User: I'd like to learn what makes a binder better against an Imm52 family immunity protein from Stenotrophomonas. The binder is a nanobody. Here are the two starting sequences.
Target: MNITLTCSLPVMQLDAEGACREAAGWIDRLSSVHPHFEEWWVLPDGPNDHHVGFRDAAATLSSIHKADEKFYREFPGAHALGSTGLALTNGRTEQLWKERGKVALVVQPASGDVTLAIYRIEAVYKAPGHMVWSLLKALSSDPRVTYARTNVQALVAGRLVVYSIDRSVYPHRDFLGWMGYVDHALLPEQLPEASRMERHGKGTLILATDLLDVAEPSAVEQVNRVEIRLAELGLLPVTDARLGG
Starting binder: DVQLVESGGGLVQPGGSLRLSCAASGRTIEYYDMGWFRQAPGKEREFVVAINRLDIISDAVSLEGRFTISRDNAKNTVYLQINSLRPEDTAVYYCASSKAFFRGGRLLEEFVQYWGQGTLVTVSS

Predicted starting complex, target first:
Amino acid sequence: MNITLTCSLPVMQLDAEGACREAAGWIDRLSSVHPHFEEWWVLPDGPNDHHVGFRDAAATLSSIHKADEKFYREFPGAHALGSTGLALTNGRTEQLWKERGKVALVVQPASGDVTLAIYRIEAVYKAPGHMVWSLLKALSSDPRVTYARTNVQALVAGRLVVYSIDRSVYPHRDFLGWMGYVDHALLPEQLPEASRMERHGKGTLILATDLLDVAEPSAVEQVNRVEIRLAELGLLPVTDARLGG
Amino acid sequence: DVQLVESGGGLVQPGGSLRLSCAASGRTIEYYDMGWFRQAPGKEREFVVAINRLDIISDAVSLEGRFTISRDNAKNTVYLQINSLRPEDTAVYYCASSKAFFRGGRLLEEFVQYWGQGTLVTVSS
Repeated sequence: MNITLTCSLPVMQLDAEGACREAAGWIDRLSSVHPHFEEWWVLPDGPNDHHVGFRDAAATLSSIHKADEKFYREFPGAHALGSTGLALTNGRTEQLWKERGKVALVVQPASGDVTLAIYRIEAVYKAPGHMVWSLLKALSSDPRVTYARTNVQALVAGRLVVYSIDRSVYPHRDFLGWMGYVDHALLPEQLPEASRMERHGKGTLILATDLLDVAEPSAVEQVNRVEIRLAELGLLPVTDARLGG
Repeated sequence: DVQLVESGGGLVQPGGSLRLSCAASGRTIEYYDMGWFRQAPGKEREFVVAINRLDIISDAVSLEGRFTISRDNAKNTVYLQINSLRPEDTAVYYCASSKAFFRGGRLLEEFVQYWGQGTLVTVSS
């Protein structure tokens, strides 16, 4: 199964240097969790481009500048949004991905999102739930994080099933998924449906179910009940459903 | 720099299925977020589903999971599987590409960089 952990932050209008500093901060938080999150490469922008090691600050900054300038040429008003950010992976070769597992980090200051994707997590980590929980805790340590969610996707009988698309409850709200974070202190009696809760900074880490197997109705139903409760508490964000929600 | 060509549209009965294809030029789809939009007669174009260059999927939740996106980087092609077709699914379907999702993780129509020509899907009894 593949997982996608997304943290929501206030939108920031940063320049390319600011976007680079943001990515460095997120990498630093992730690197404390496991060695697989220590080394990163900026993704190529086309077939005639190549991976740039994130530790090469000048080349990284040049990659962000080039991507931003290409985007601003297509959309001149987009300068007001600031840098488009960057996308990173933990390996520049199929061999490294086989050894480490494939991981992606997307830092988008202009949209207020940081996304961590882990591919085939159960093939790489002995305790996938513990790994995702540790990553969630590390990312939500940033006091700017207002919400976090974990999407799960897997093949079920040859069909791709995505929790947020195929199993979530609300058409016009965000989801929580497997686990997440809300920036409110919750008491256990406010969310009795959750498998685990933990106070974290000014907010609460929430494990909706021990394992979100999207093919298992009881696991999906438990996550659904947690999301319904969060919506009742006013803690499940409303989204604009036009493009992504 | 990118040319997108849709195919697989046509006339289908309610409850049927179709698979749309989007062929891209120049071995490009692995570097772009790819998506599908549709425009029904007399309506505004609406977002259907997208897959980013890292295989993260985003959709319009109102589509009730009947729409499945996939990509094949070796063939430089994106697919849209439409199941349990209804008369209200009648529309021109457009393939789209962008470098990033914007504003709350959404692919906004105003930031689509490349559009296909569209392929017509007609659902009738």
What does the site look like?

Model: Residues are numbered sequentially along each chain. The target offers a loop, L43 to P47, with acidic D45 in it; a greasy helical patch around F71, F75 and L81; strand residues such as A104, V106 and V162; and L243 near its end. On the binder, Y31 in CDR1 lies against P44 to P47. In CDR2, L54 touches L43 and A104, and I57 touches V162. In CDR3, K99 forms a salt bridge with D45, F111 fills the helical patch, and R106 and L108 meet L243. The structures and the binding effects here are all computed, and only experiments could confirm them.

User: Take I57→T + E110→F. What happens?

Model: I57, in CDR2, rests on the target's V162, while E110, in CDR3, only grazes F75. The variant is predicted to bind much more weakly, so the starting design stays the reference. No reliable placement emerges, so the new contacts can't be described. Threonine is smaller and more polar than isoleucine, which may suit V162 less well, but the two changes aren't separated.

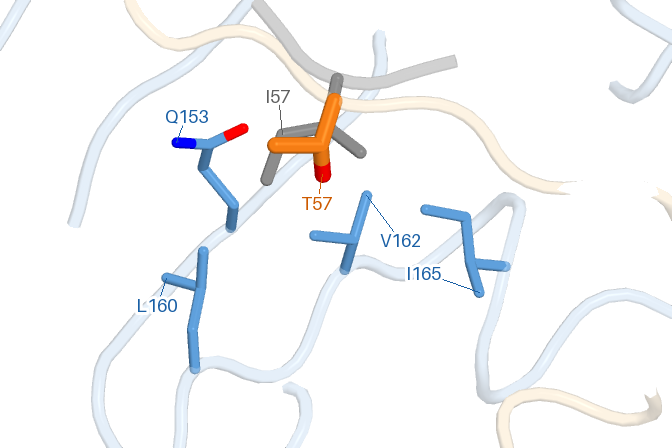
I57→T, with the old side chain in gray, the new one in orange and target residues Q153, L160, V162 and I165 in blue, the variant being laid onto the earlier pose. These views use one predicted model apiece and draw its polar contacts as dashes; the description keeps to bonds found in a majority of the models.

User: And R53→P + D55→Y + G104→N?

Model: All three sit lightly on the target: in CDR2, R53 is near L43, D45 and A87, and D55 is near Y119 and Q153; in CDR3, G104 is near D113. Predicted affinity is lower, and the reference is unchanged. The modelled position is too uncertain to read new contacts from. Losing R53's positive charge near acidic D45 may contribute, though any of the three could be responsible.

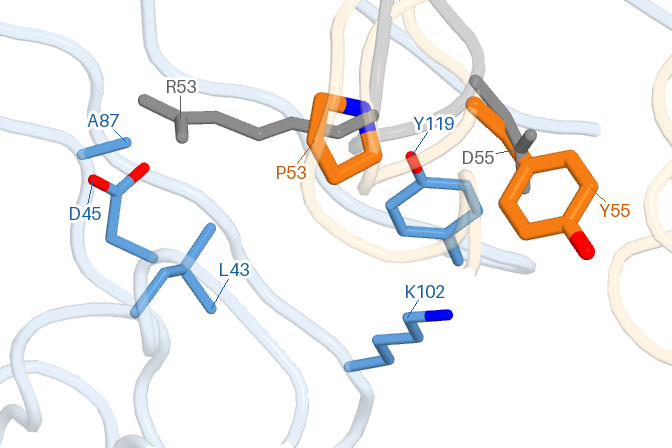
R53→P and D55→Y, shown with target residues L43, D45, A87, K102 and Y119.

User: What about G26→M, in CDR1?

Model: G26 has no steady contact with the target. The modelled interaction is essentially unchanged, and the reference stays. M26 finds no steady contact either. Elsewhere, the binder's F101 gains contact with the target's A110, while R103 loses its side-chain hydrogen bond to A110's backbone. A residue that doesn't meet the target would be expected to matter little.

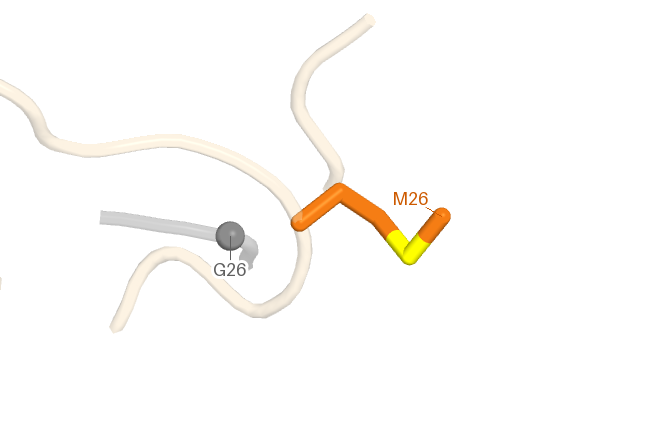
G26→M, with the old binder laid onto the new pose and no target residue close enough to be drawn.

User: Now R53→Y + R103→F + L107→V.

Model: R53 lightly touches the target's L43, D45 and A87. In CDR3, the R103 side chain hydrogen-bonds to the backbone of A110, and L107 has no steady contact. This variant is predicted to bind far more weakly, leaving the reference in place. Its pose isn't dependable enough to assign new contacts. Tyrosine lacks arginine's positive charge near D45, a possible factor, but the drop belongs to the trio as a whole.

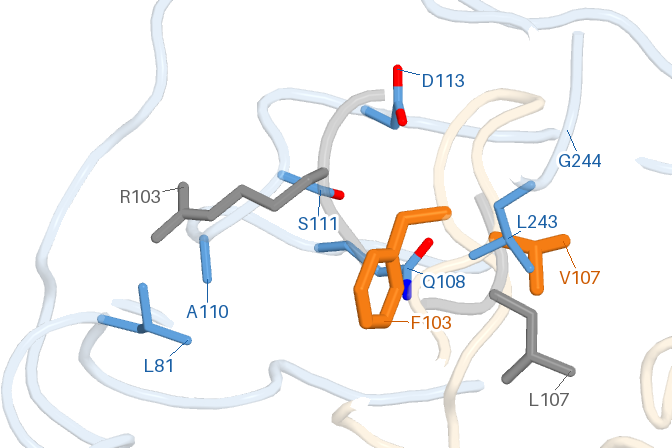
R103→F and L107→V, laid onto the earlier pose, with target residues L81, Q108, A110, S111, D113, L243 and G244.

User: Does D55→S + R106→L do any better?

Model: D55 brushes the target's Y119 and Q153, and R106, in CDR3, lies against L243. Predicted affinity falls sharply, and the reference holds. Again the model gives no trustworthy placement. Leucine against L243 looks chemically reasonable, so the contacts don't explain the loss, nor do they show which change causes it.

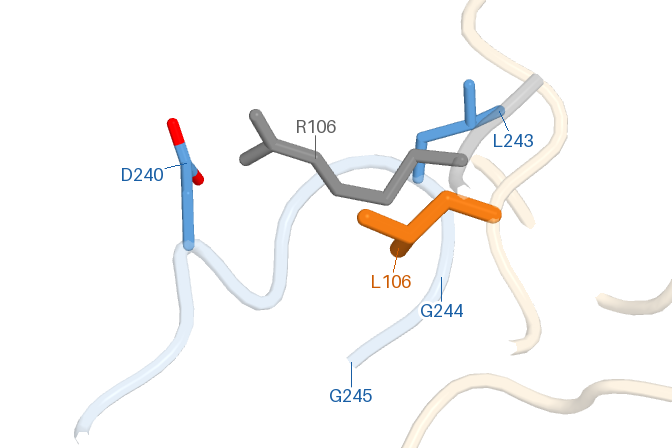
R106→L, laid onto the earlier pose, with target residues D240, L243, G244 and G245.

User: How about G104→R + L107→V?

Model: G104 sits close to the target's D113, and L107 has no steady contact. The modelled interaction gets weaker, so the reference remains. The new contacts are unresolved. An arginine near an aspartate sounds favorable on charge alone, so the contacts leave this result unexplained.

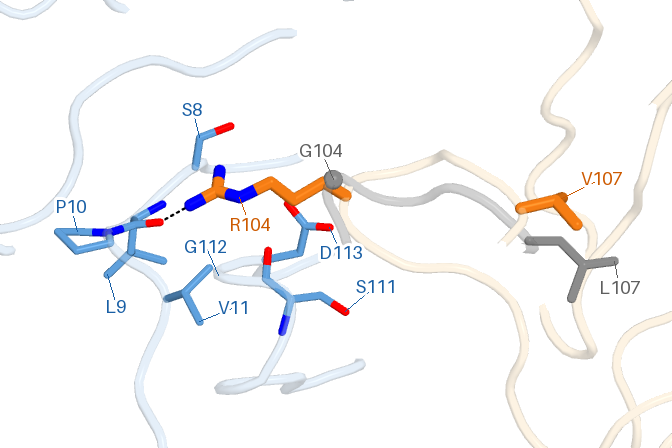
G104→R and L107→V, with target residues S8, L9, P10, V11, S111, G112 and D113.

User: Next, R27→Y + I57→Y.

Model: R27, in CDR1, only skims the target's P47, and I57 rests on V162. The pair is predicted to bind more tightly and becomes the new reference. Y57 now covers Q153, L160 and V162, while Y27 has no steady contact. The binder's A100 also gains contact with F71, though R103 loses its hydrogen bond to A110. Tyrosine's larger aromatic surface probably helps at position 57, but R27→Y came with it and can't be ruled out.

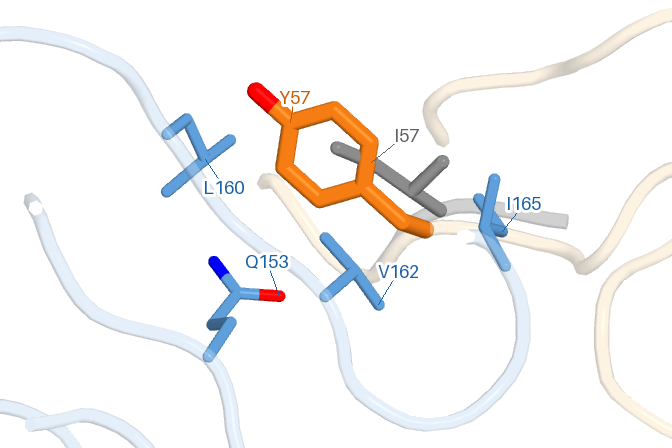
I57→Y, with target residues Q153, L160, V162 and I165.

User: With Y27 and Y57 in place, what does R53→V do?

Model: In this reference, R53 packs against the target's L43, and its side chain hydrogen-bonds to the backbone of P44. Predicted affinity is lower, and the reference doesn't change. V53 keeps only a light touch on L43. As a single change, this one is easier to read: valine is shorter and nonpolar, so it can't replace that hydrogen bond, a likely reason for the loss.

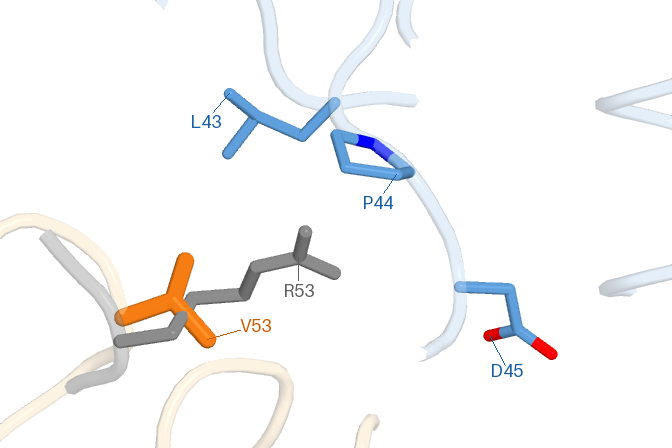
R53→V, with target residues L43, P44 and D45.

User: Try Y31→L + Y57→R.

Model: Y31 lies along the target's P44, D45, G46 and P47, and Y57 covers Q153, L160 and V162. The variant is predicted to bind much more weakly, and the reference is kept. No settled pose is available for the replacements. A charged arginine is a poor match for greasy L160 and V162, which may be part of it, but Y31→L could weigh just as heavily.

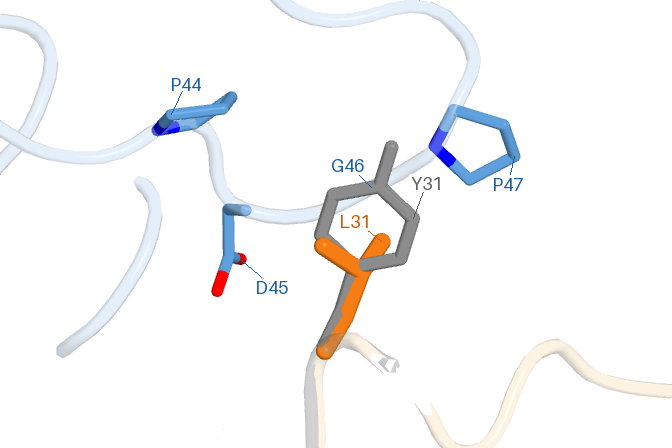
Y31→L, laid onto the earlier pose, with target residues P44, D45, G46 and P47.

User: And L54→Y + E110→L + Q113→S?

Model: L54 packs on the target's L43 and A104, and its backbone hydrogen-bonds to Y119. E110 grazes F75, and Q113, in CDR3, rests on E74 and F75. The modelled interaction becomes far weaker, so the reference stands. The binder's new placement is unclear. Serine is smaller than glutamine and would probably cover less of E74 and F75, though the three effects can't be told apart.

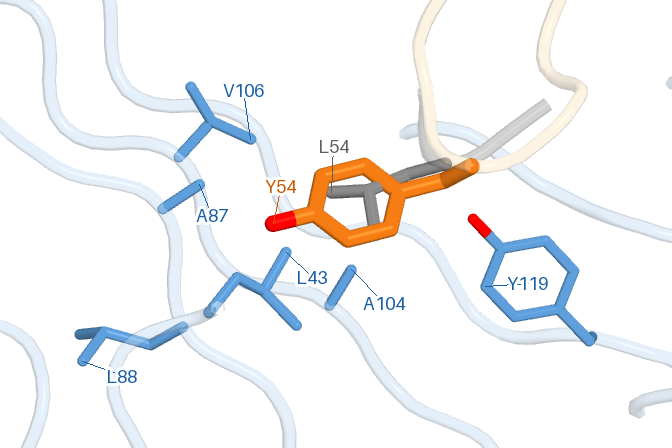
L54→Y, laid onto the earlier pose, with target residues L43, A87, L88, A104, V106 and Y119.

User: What if two CDR3 aromatics change, F101→W + F111→L?

Model: F101 makes a backbone hydrogen bond to the target's Q108, and F111 packs on F71, F75 and L81. This variant is predicted to bind more weakly, and the reference is retained. W101 keeps the backbone bond and also packs on Q108. L111 still meets F71 and L81 but loses F75. The smaller, non-aromatic leucine probably fills the patch less fully, although W101 may also play a part.

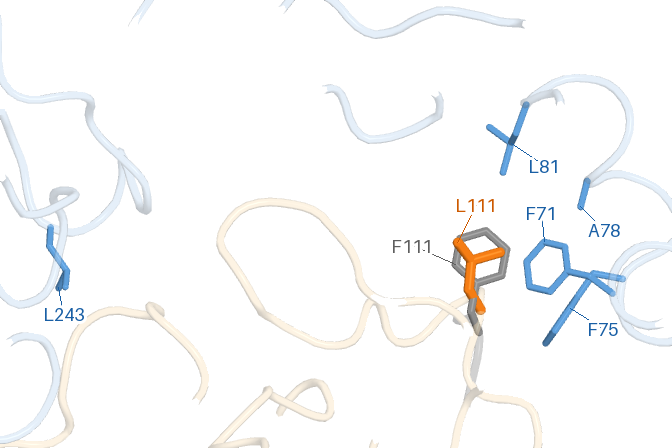
F111→L, with target residues F71, F75, A78, L81 and L243.

User: Now G104→R by itself.

Model: G104 makes a backbone hydrogen bond to the target's D113. The change is predicted to strengthen binding, and the variant becomes the reference. R104 keeps that bond, packs on R149 and D174, and forms a salt bridge with D174, despite sitting near the like-charged R149. The binder's D59 also gains a salt bridge with R149. The attraction between R104 and D174 is a plausible source of the gain.

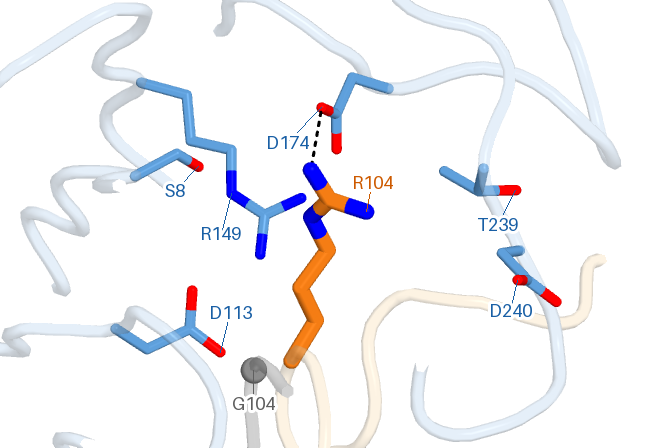
G104→R, with target residues S8, D113, R149, D174, T239 and D240.

User: On top of that, D33→A + R103→F + V112→M?

Model: D33, in CDR1, has no steady contact. In CDR3, R103 lightly touches the target's S111 and D113, and V112 lightly touches F75. Predicted affinity is higher, and this variant takes over as the reference. F103 packs on S111 and L243, while A33 and M112 add little direct contact. F101 gains A87 and V106, and D55 gains a backbone hydrogen bond to Q153. Against that, Y31 loses P44 and R104 loses its salt bridge with D174. F103's aromatic surface against L243 may help, but the gain belongs to all three changes together.

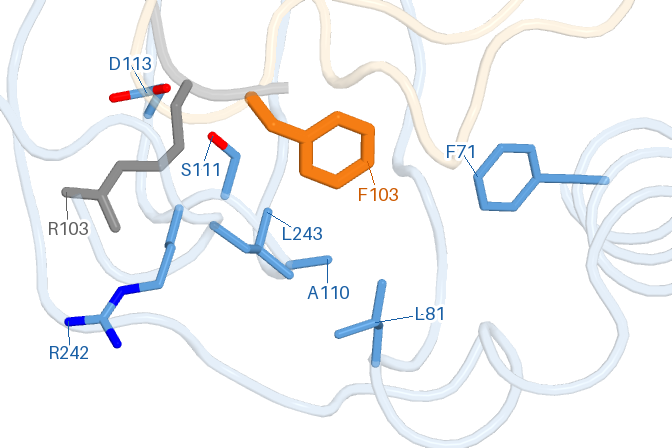
R103→F, with target residues F71, L81, A110, S111, D113, R242 and L243.

User: Then Y31→L + F103→L + E110→Y?

Model: Y31 packs on the target's D45, G46 and P47, F103 on S111 and L243, and E110 barely meets F75. The variant is predicted to bind much more weakly, so the reference stays put. The new contacts can't be read with confidence. Two aromatic rings give way to smaller leucines, which may cost contact surface, but no single change can be blamed.

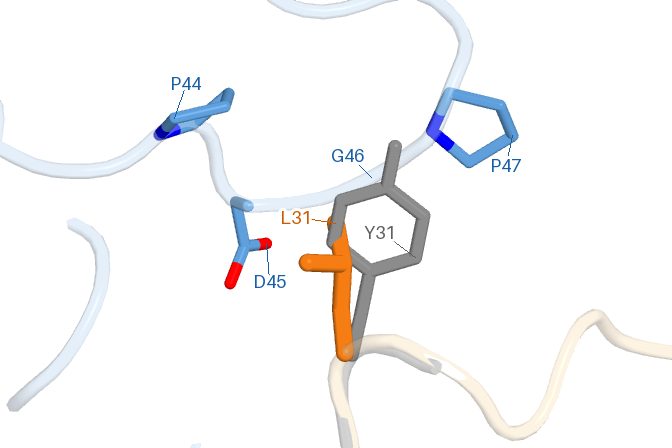
Y31→L, laid onto the earlier pose, with target residues P44, D45, G46 and P47.

User: And F101→L + R104→L + L108→Y?

Model: F101 packs on the target's A87 and V106, R104 makes backbone hydrogen bonds to S111 and D113, and L108 packs on L243. The modelled interaction is much weaker, and the reference is untouched. L101 makes a backbone hydrogen bond to Q108 but loses A87 and V106. L104 packs on S111 without the backbone bonds, and Y108 shifts to R242. R53 also loses L43, and D55 loses its bond to Q153. With so many contacts gone, the drop is unsurprising, but its main cause stays open.

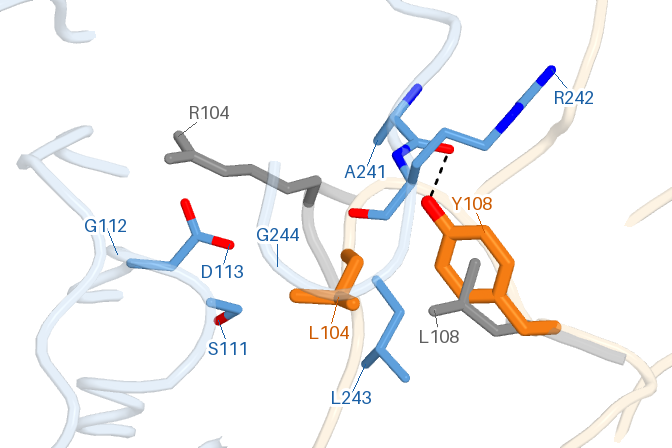
R104→L and L108→Y, with target residues S111, G112, D113, A241, R242, L243 and G244.

User: What about Y31→G + L54→V + R104→G?

Model: Y31 covers the target's D45, G46 and P47. L54 packs on A104 and has a backbone hydrogen bond to Y119, and R104 has its backbone bonds to S111 and D113. Predicted affinity drops sharply, and the reference is unchanged. The placement is too uncertain to list replacements' contacts. All three side chains shrink, so lost contact surface is a reasonable guess, with no way to divide the blame.

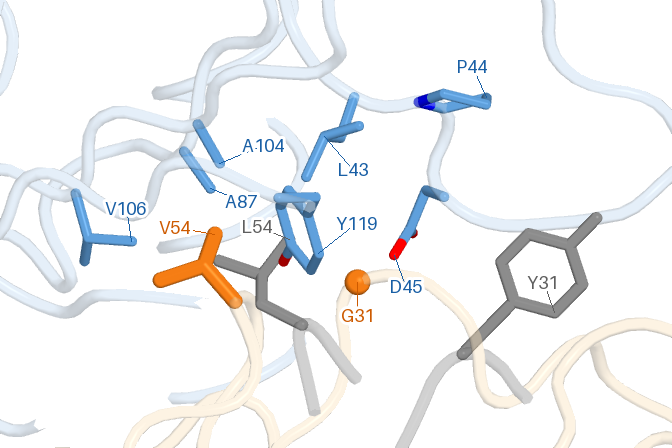
Y31→G and L54→V, with target residues L43, P44, D45, A87, A104, V106 and Y119.

User: Which design comes out best, and what does this target want from a binder?

Model: The best is the reference carrying R27→Y, D33→A, I57→Y, R103→F, G104→R and V112→M. It is predicted to bind far more tightly than the starting design.
Final binder: DVQLVESGGGLVQPGGSLRLSCAASGYTIEYYAMGWFRQAPGKEREFVVAINRLDIYSDAVSLEGRFTISRDNAKNTVYLQINSLRPEDTAVYYCASSKAFFFRGRLLEEFMQYWGQGTLVTVSS

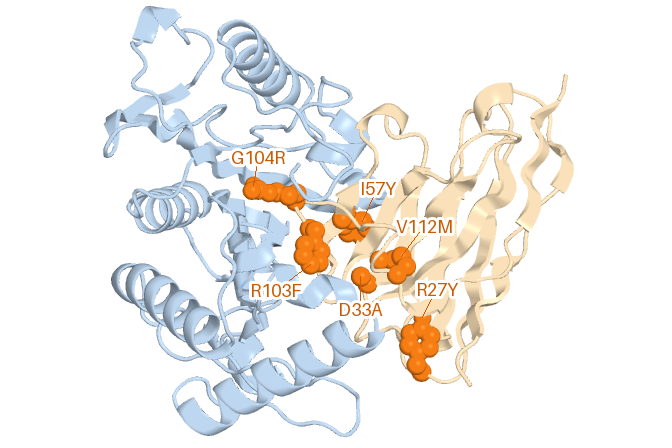
The whole final complex, with the target in pale blue, the binder in pale orange and the side chains that differ from the start as orange spheres.

The predictions favor an aromatic residue at 57, where tyrosine covers the target's Q153, L160, V162 and I165; the variants with threonine or arginine there do worse, each alongside another change. They favor keeping R53, which grips L43 and the backbone of P44: valine alone weakens the modelled interaction, and the variants with proline or tyrosine also lose.

At 104, arginine helps on its own once Y27 and Y57 are present. Its salt bridge with D174 is absent from the final model, so its lasting role is less certain than its backbone bonds to S111 and D113. At 103, phenylalanine suits S111 and L243 in the final design, yet it also appears in a losing combination, so its surroundings seem to matter.

Y31 against the D45 to P47 loop, L54 against A104, and F111 in the F71, F75 and L81 patch look worth keeping, since every variant that alters them does worse, though never as a single change. K99, paired with D45, was never varied; its opposite charge makes it sensible to retain. The predictions give no support for replacing E110 with a greasy or aromatic residue, or for trimming Q113, but those changes were never isolated. Broadly, they favor broad side chains on the greasy patches, positive charge near D45, and caution about changing several contact residues at once.